User: The target is a predicted nucleic-acid-binding protein with a Zn-ribbon, from Bordetella ansorpii, possibly just one domain of it. The binder is a nanobody.

Target: MSYDKPMPLIDVWNRPFWEACREGRLIAQKCLQSGEVWFPPAPISPVSRTEQWEWVHLSGMGRVASWVVFHKGYFKGFSAELPYVVAQIDLQEGPSLLSNLIDVEASEITTGMPVEVVFQNAAEGMLIPCFKKRKDAA

Starting design: QVQLQESGGGLVQAGGSLRLSCAVSGIDISFAYMYWYRQAPGKQRELVAIITIGGGTGYADSAKGRFTISRDNTKNTVYLQMDNLKPEDTAVYYCNAEILFLHYWGQGTQVTVSS

The predicted pose of the binder on its target:
Amino acid sequence: MSYDKPMPLIDVWNRPFWEACREGRLIAQKCLQSGEVWFPPAPISPVSRTEQWEWVHLSGMGRVASWVVFHKGYFKGFSAELPYVVAQIDLQEGPSLLSNLIDVEASEITTGMPVEVVFQNAAEGMLIPCFKKRKDAA
Amino acid sequence: QVQLQESGGGLVQAGGSLRLSCAVSGIDISFAYMYWYRQAPGKQRELVAIITIGGGTGYADSAKGRFTISRDNTKNTVYLQMDNLKPEDTAVYYCNAEILFLHYWGQGTQVTVSS
């Protein structure tokens, strides 16, 4: 019996992001005029008339800004991970990313907690970025 | 369950304005990327506007300068203010929430702009 698994919405503007994820790399768009890095990937042009941007590699390092704990499965393919945490991660390079914070007890989470990206399997060989607690700063 | 309910569509004369609302239940939208899409008959669905978790906004070229996306996290509601409407804006408008890279859609609201 086939079963629907969570799939990202893939379009021409975000395909390079998902391809990089398959290779264990986190990338984002950077405006060539302003230098601003943004997330999520978007087809919408940069705010300037030059509208030029490039993909840049991100360290995958960040800090927890806020979070919410889900005690009920709302997402297919994630049911074995209850309770799970959705966190706003402020990335070192500037943009914020919403992701699953894994391998952590809810009571351990604090604002500013250092985290790093880890890629987890979704469906059909897709990897999605999740975040785990980072300890190397000690 | 996460549910999205659009409202505020209708018939309007060219040059007029409408304000669409998207009431969300089942999740706090402060933890979601929010989007407006539209689809005219026989055309592919197209992104109109995005508002990020940090409040940054982006617009399709066809909407820039005329449409404004906003959110009210205390009401768990997202808005699309549409000004200077044109007949080519006629479409079903959909609210969309992205959570953990998964997208949730509303049922859509019809906007019809007469010449």
């Amino acid at each position: 019996m086939s079963y629907d698994k969570p799939m990202p919405l893939i379009d021409v503007w975000n395909r390079p992001f998902w391809e990089a994820c398959r290779e264990g790399r986190l990338i984002a768009q950077k405006c060539l005029q302003s230098g601003e890095v943004w997330f999520p990937p978007a087809p919408i042009s940069p705010v300037s008339r030059t509208e030029q941007w490039e993909w840049v590699h991100l360290s995958g390092m960040g800090r927890v800004a806020s979070w919410v704990v889900f005690h009920k499965g709302y997402f297919k393919g994630f049911s074995a991970e209850l309770p799970y945490v959705v966190a706003q991660i402020d990335l070192q390079e500037g943009p914020s990313l919403l992701s699953n914070l894994i391998d952590v007890e809810a009571s351990e989470i604090t604002t500013g907690m250092p985290v790093e990206v880890v890629f987890q399997n979704a469906a059909e060989g897709m990897l999605i970025p999740c975040f785990k607690k980072r300890k190397d700063a000690a | 369950q996460v549910q999205l309910q659009e409202s505020g569509g209708g018939l309007v004369q060219a040059g007029g304005s409408l304000r669409l609302s998207c009431a969300v239940s089942g999740i706090d939208i402060s933890f979601a990327y929010m989007y407006w899409y539209r689809q005219a008959p026989g055309k592919q669905r197209e992104l109109v506007a995005i508002i990020t978790i940090g409040g940054g906004t982006g617009y399709a070229d066809s909407a820039k300068g005329r449409f404004t996306i906003s959110r009210d996290n205390t009401k768990n509601t997202v808005y699309l203010q549409m000004d200077n409407l044109k007949p080519e804006d006629t479409a079903v408008y959909y609210c969309n929430a992205e959570i953990l890279f998964l997208h949730y859609w509303g049922q859509g609201t019809q906007v019809t702009v007469s010449s």

How does the nanobody sit?

Model: Its three CDR loops make mostly hydrophobic contacts. In CDR1, Phe31 lies on target Ser66, Trp67 and Val68, while Tyr33 rests against target Phe39 and Pro40 and hydrogen-bonds to the backbone of target Leu98. CDR2 reaches the target's Pro40 loop and the strands bearing Gln88 and Leu98. CDR3 spreads over target Trp18, Phe75, Tyr84 and Val86.

Numbering is sequential along each chain rather than by an antibody scheme, and replacements are always in the binder. All structures and binding changes here are computed predictions, not observations.

User: Quick check on Ala32Glu with Gly58Lys: gain, loss, or wash?

Model: A predicted loss. In CDR2, Lys58 contacts target Pro43 and Ile44 and forms a salt bridge with target Glu51. But in CDR1, Glu32 loses alanine's faint contact with target Leu98, the pose shifts, and Tyr33's hydrogen bond disappears. That disruption may outweigh the new charge pair. The start remains the working design.

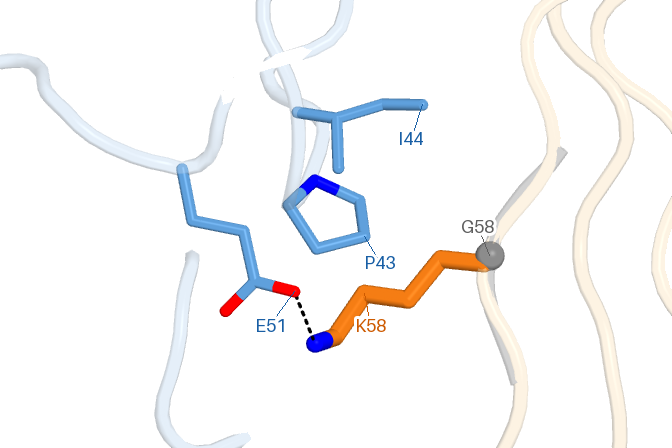
Gly58Lys near target Pro43, Ile44 and Glu51, with the old binder laid onto the new pose, the old side chain gray, the new one orange and target residues blue. Dashes in these pictures mark polar contacts in a single prediction; the text counts only contacts that most of the models share.

User: Which way does affinity move with Phe31Gln and Ile50Leu?

Model: Downward, by prediction, though the mutant cannot be placed reliably. Phe31 covers the target's Val68 strand, and Ile50 in CDR2 touches target Pro40. Polar glutamine may replace the ring poorly, but the two effects cannot be separated.

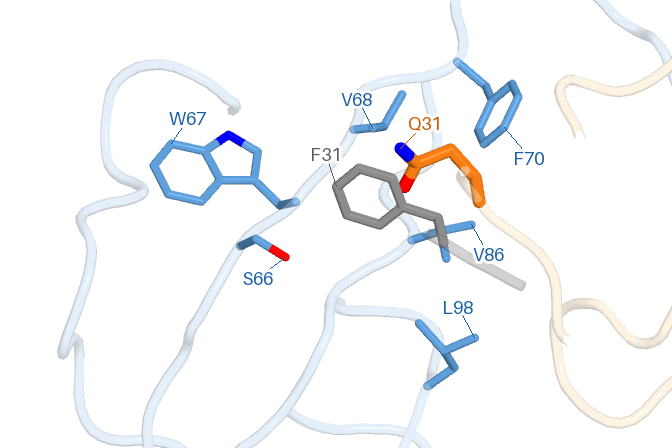
Phe31Gln beside target Ser66, Trp67 and Val68.

User: Does the Ile53Tyr, Gly58Phe mutant lose affinity?

Model: No, it gains a great deal in the model and becomes the working design. In CDR2, Tyr53 keeps target Gln88 and Leu98 and trades Ser96 for Leu97. Where glycine only grazes target Ile44, Phe58 nestles against target Trp38, Pro40, Ala42 and Pro46. Aromatic rings stack well on prolines, which plausibly helps. Framework Tyr37 also gains a hydrogen bond to target Asp11.

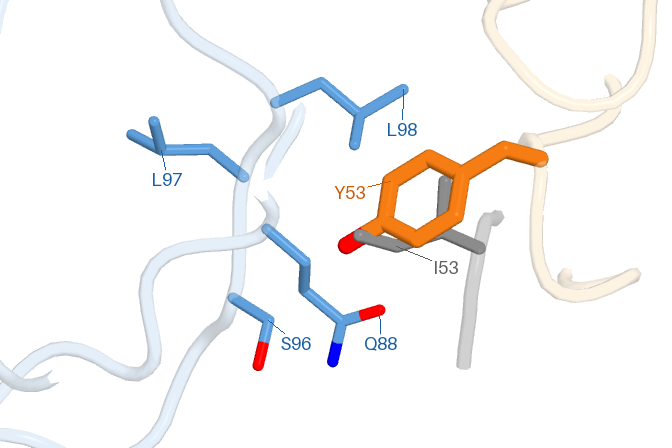
Ile53Tyr among target Gln88, Ser96, Leu97 and Leu98.

User: Does Gly56Arg sacrifice binding strength?

Model: No, predicted strength improves. This CDR2 glycine has no lasting contact, whereas arginine forms a salt bridge with target Glu36 and lies along target Pro46. Its long stem and positive tip seem suited to a proline beside an acid. Arg56 joins the working design.

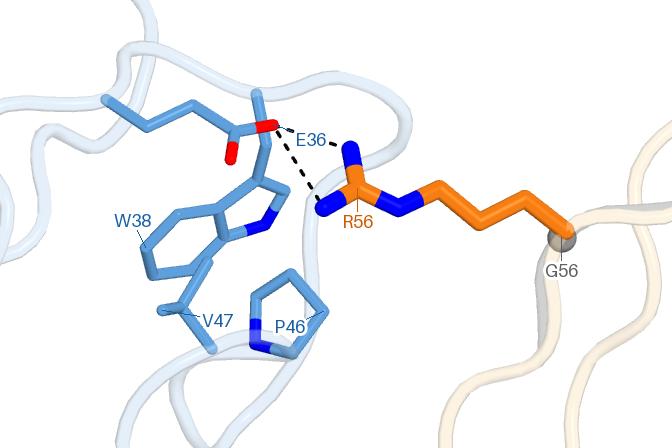
Gly56Arg near target Glu36 and Pro46.

User: Could Phe31Ile with Phe101Ile boost binding?

Model: No, the pair is predicted to reduce binding sharply, and no dependable pose emerges. Phe31 normally covers target Val68 and Phe70, and Phe101 in CDR3 sits among target Phe17, Trp18, Phe39, Ile128 and Pro129. Isoleucine is hydrophobic too, so the broad ring shape may matter at one or both sites.

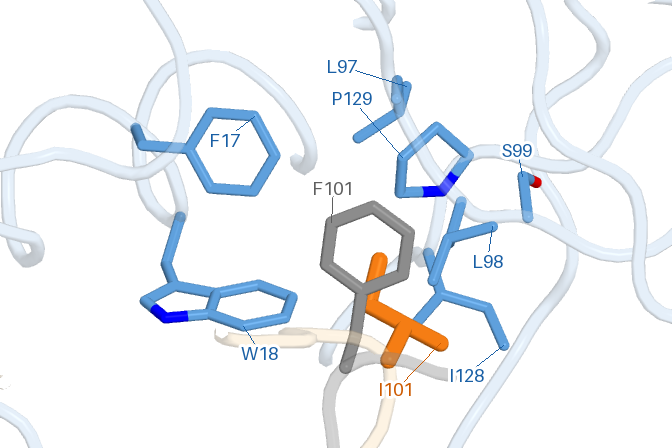
Phe101Ile near target Phe17, Trp18, Ile128 and Pro129.

User: Tyr53Phe with Arg56Met: gain, loss, or wash?

Model: A loss, as modelled. Phe53 keeps target Gln88 and Leu98 and adds Ser96 and Leu97. Met56 still touches target Pro46 but has no charge to pair with target Glu36. The missing salt bridge is a plausible cause, though tyrosine's hydroxyl goes at the same time.

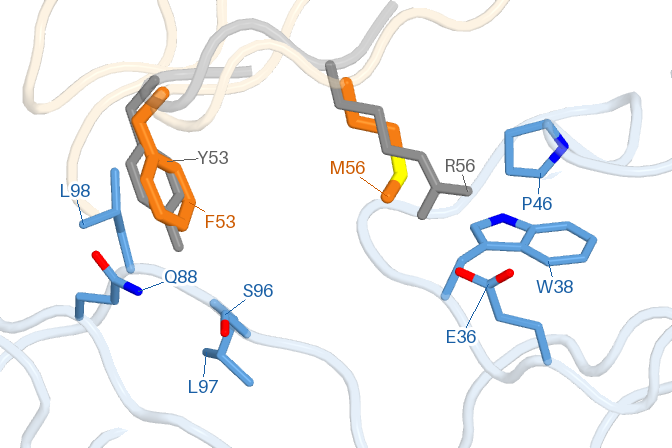
Tyr53Phe and Arg56Met with target Glu36, Pro46, Gln88 and Leu98.

User: Where does affinity go with Ile27Leu and Leu102Ile?

Model: Upward in the prediction, so both enter the working design. In CDR1, Leu27 touches target Phe75 just as isoleucine does. In CDR3, Ile102 keeps target Pro6 and Phe78 but releases Met7 and Pro8, while framework Lys64 picks up target Arg49. These contacts do not clearly explain the gain.

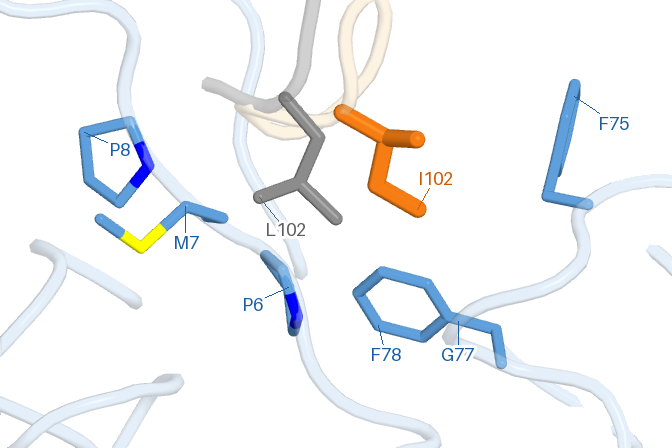
Leu102Ile near target Pro6, Met7, Pro8 and Phe78.

User: Does the Arg56Gly mutant lose affinity?

Model: Yes, it is predicted to. Glycine gives up both the salt bridge to target Glu36 and the contact with target Pro46. This lone reversal supports arginine's value, so Arg56 stays.

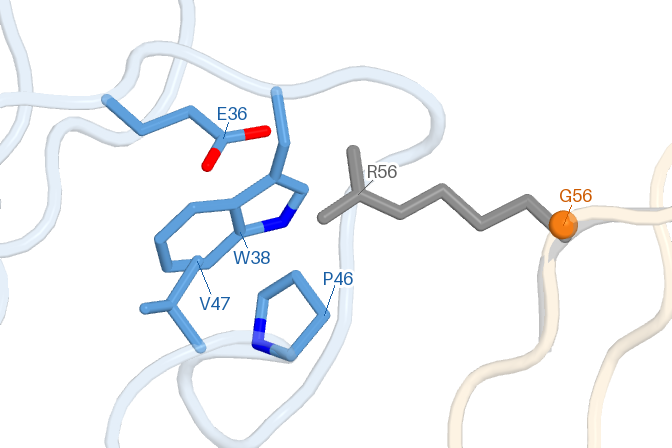
Arg56Gly near target Glu36 and Pro46.

User: Does Leu100Tyr cost binding strength?

Model: Yes, a large amount of predicted strength. This CDR3 leucine fits among target Phe78, Tyr84, Val86, Ser99 and Asn100. Tyrosine leaves Tyr84 and Val86 and reaches target Ile128 and Cys130 instead, and binder Tyr37 loses its hydrogen bond. The ring probably cannot fit where leucine does.

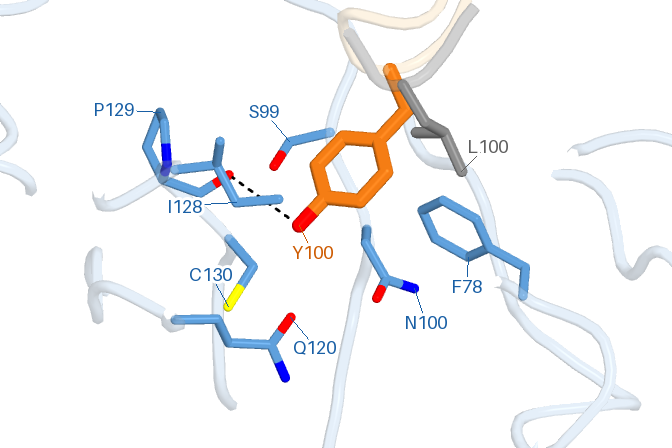
Leu100Tyr near target Phe78, Ser99, Asn100, Ile128 and Cys130.

User: Could Tyr33Phe strengthen binding?

Model: No, it is expected to weaken binding greatly. The ring still rests on target Phe39 and Pro40, but without the hydroxyl, the hydrogen bond to the backbone of target Leu98 is gone. No other contact changes, which points to that bond as an anchor.

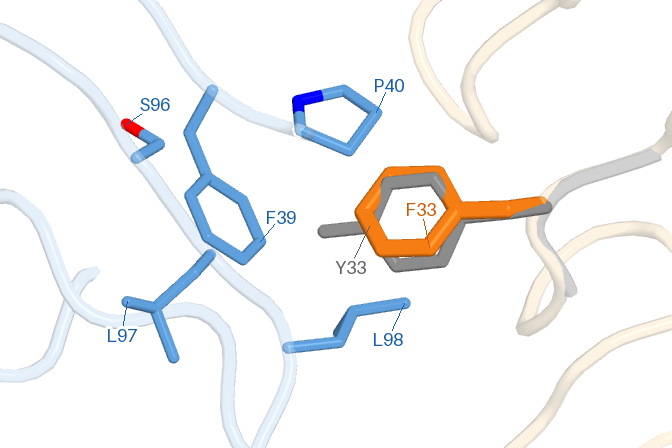
Tyr33Phe beside target Phe39, Pro40 and Leu98.

User: Tyr33Glu with Phe101Val: gain, loss, or wash?

Model: A computed loss. Glu33 holds no stable contact, giving up both the ring packing and the hydrogen bond. Val101 keeps target Trp18 but trades Pro129 for Ile128. New CDR3 contacts with target Phe70 and Phe75 might explain why the drop is milder than with Tyr33Phe.

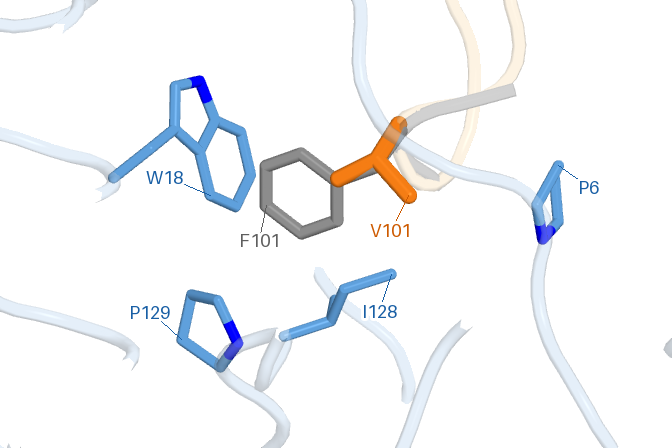
Phe101Val near target Trp18, Ile128 and Pro129.

User: Which direction does affinity take with Thr57Asn?

Model: Neither; predicted affinity stays about level. Both small polar side chains only brush target Pro46, so this CDR2 position seems to contribute little. The working design keeps threonine.

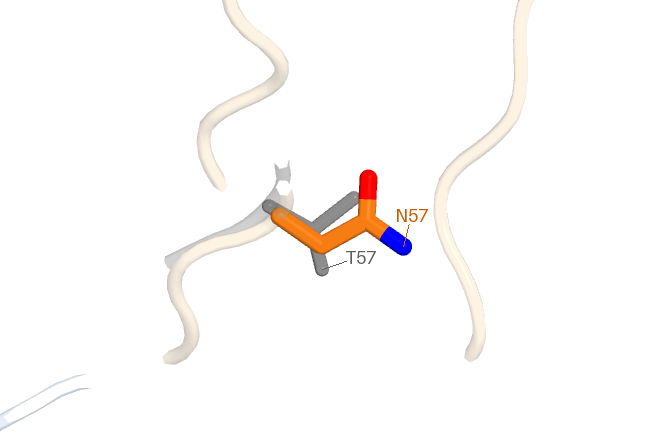
Thr57Asn, with no target residue close enough to be drawn.

User: Does the Tyr53Ile mutant lose affinity?

Model: Yes, heavily, according to the model. Isoleucine keeps target Leu98 but no longer reaches Gln88, and binder Phe31 slips off target Phe70. This replacement stands alone, so it shows that Tyr53 matters in itself, perhaps because a flat ring spans both strands better.

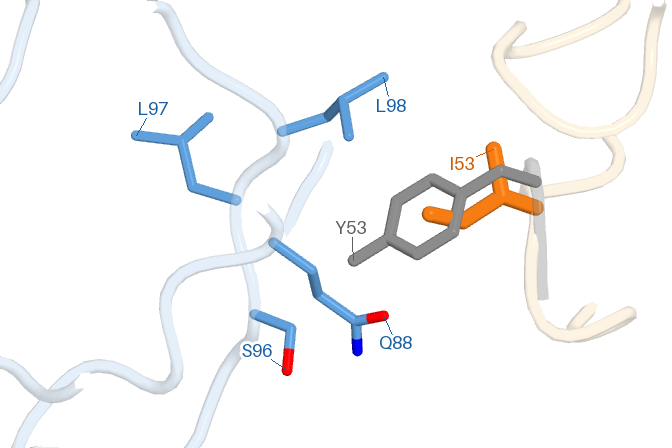
Tyr53Ile near target Gln88 and Leu98.

User: Do Gly26Asp and Phe58Gly together sacrifice strength?

Model: Yes, predicted strength falls steeply. Position 26 in CDR1 only skims target Tyr74 either way. Gly58 abandons target Trp38, Pro40 and Ala42 and hardly reaches Pro46, while binder Tyr37 loses target Leu9 and Asp11. The missing ring is the likelier cause, though it is not isolated.

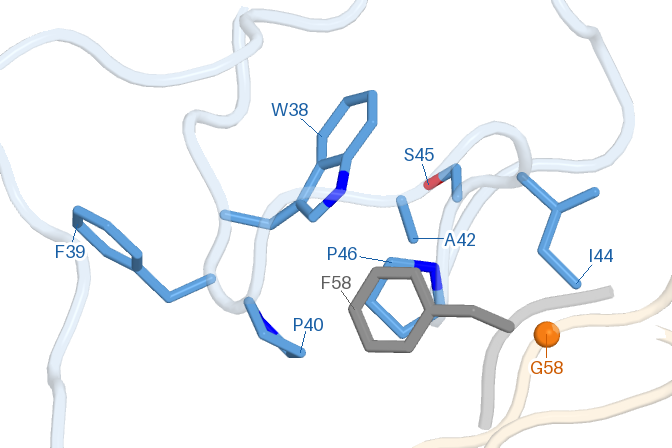
Phe58Gly near target Trp38, Pro40, Ala42 and Pro46.

User: Could Leu27Ile with Tyr35Ser boost binding?

Model: No, modelled binding drops. Ile27 still touches target Phe75. Ser35 loses tyrosine's light contact with target Pro40, and nearby binder Tyr37 loses its bond to target Asp11. Tyr35 may support its neighbor, but undoing Leu27 could also contribute.

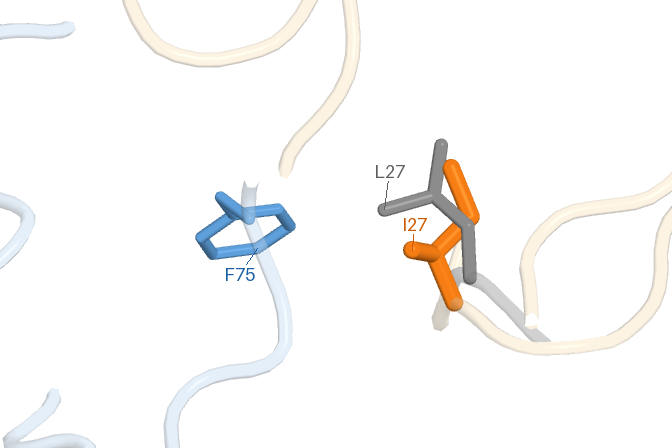
Leu27Ile beside target Phe75.

User: Leu27Ile with Phe58Ile: gain, loss, or wash?

Model: A large predicted loss. Position 27 again keeps target Phe75. Ile58 holds target Ala42 and Pro46 but misses Trp38 and Pro40, suggesting that a smaller, branched side chain cannot cover this patch as the ring does.

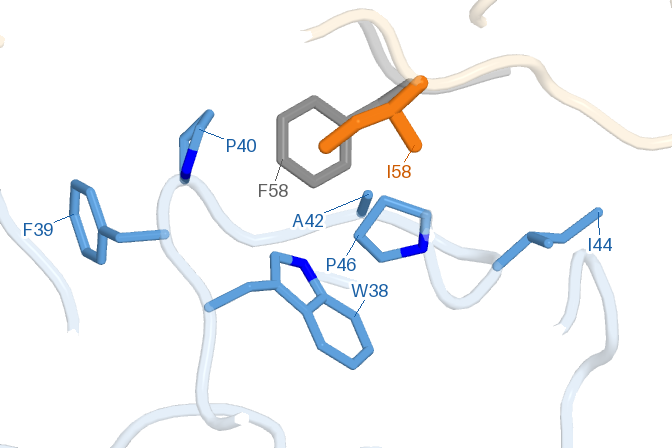
Phe58Ile near target Trp38, Pro40, Ala42 and Pro46.

User: Which way does affinity move with Tyr59Val and Leu100Ile?

Model: Far downward, by prediction. Position 59, by CDR2, only grazes target Ile44 with either residue. Ile100 keeps most of leucine's partners but loses target Asn100, and the neighboring CDR3 residues settle against target Tyr74 and Phe75. Branching closer to the backbone may spoil the fit, although Val59 could share the blame.

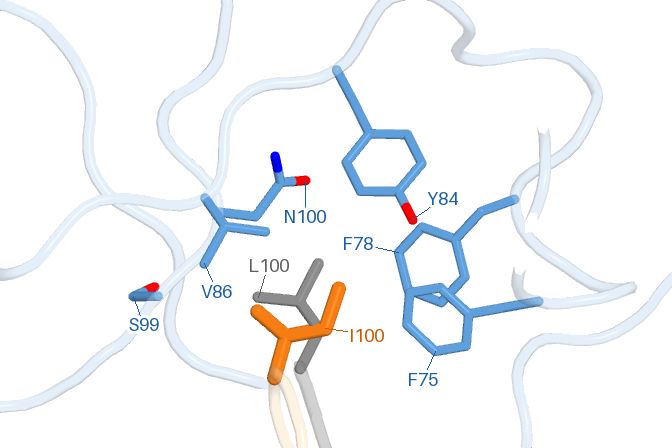
Leu100Ile among target Phe78, Tyr84, Val86, Ser99 and Asn100.

User: Does the Phe101Tyr mutant lose affinity?

Model: No, predicted affinity is roughly preserved. Tyrosine keeps target Trp18 and Pro129, adds Ile128, and makes a backbone-to-backbone hydrogen bond with target Met7. The extra contacts bring no clear benefit, so Phe101 stays.

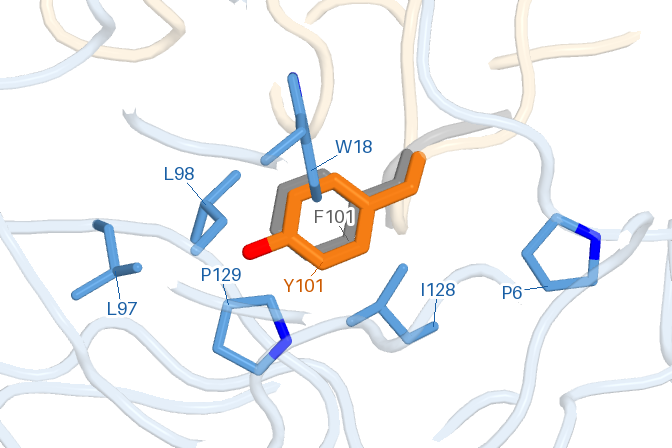
Phe101Tyr near target Trp18, Ile128 and Pro129.

User: Which design is best overall?

Model: The one carrying Ile27Leu, Ile53Tyr, Gly56Arg, Gly58Phe and Leu102Ile. It is predicted to bind far better than the start, and its interface is modelled with confidence.

Final design: QVQLQESGGGLVQAGGSLRLSCAVSGLDISFAYMYWYRQAPGKQRELVAIITYGGRTFYADSAKGRFTISRDNTKNTVYLQMDNLKPEDTAVYYCNAEILFIHYWGQGTQVTVSS

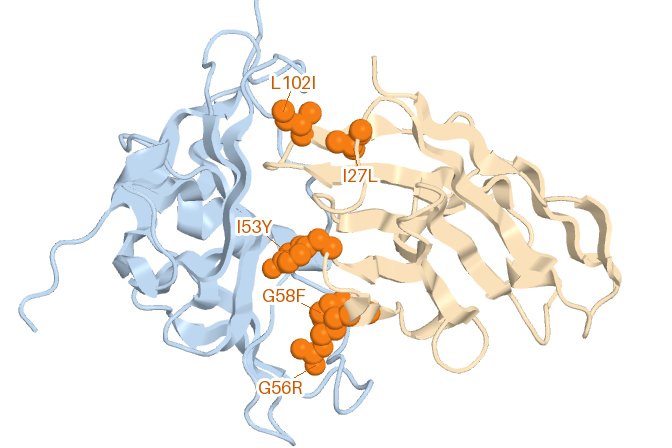
The whole final complex, with the target pale blue, the binder pale orange and side chains that differ from the start as orange spheres.

User: What does this target want from a binder?

Model: The predictions favor well-fitted hydrophobic side chains with a few precise polar contacts. The clearest cases are binder Tyr33, whose hydroxyl reaches the backbone of target Leu98; Tyr53, across target Gln88 and Leu98; Arg56, paired with target Glu36; and Leu100, against target Tyr84 and Val86.

Evidence from paired replacements also favors Phe58 on the target's Trp38 and proline patch, Phe31 on target Val68 and Phe70, and the combination of Leu27 and Ile102. Position 101 takes phenylalanine or tyrosine against target Trp18, and position 57 takes threonine or asparagine.

The predictions discourage removing the hydroxyl at 33 or the charge at 56, putting tyrosine at 100, and swapping the interface rings for smaller or polar side chains. A new salt bridge or extra contact is no guarantee of a predicted gain, especially when established contacts are lost in exchange.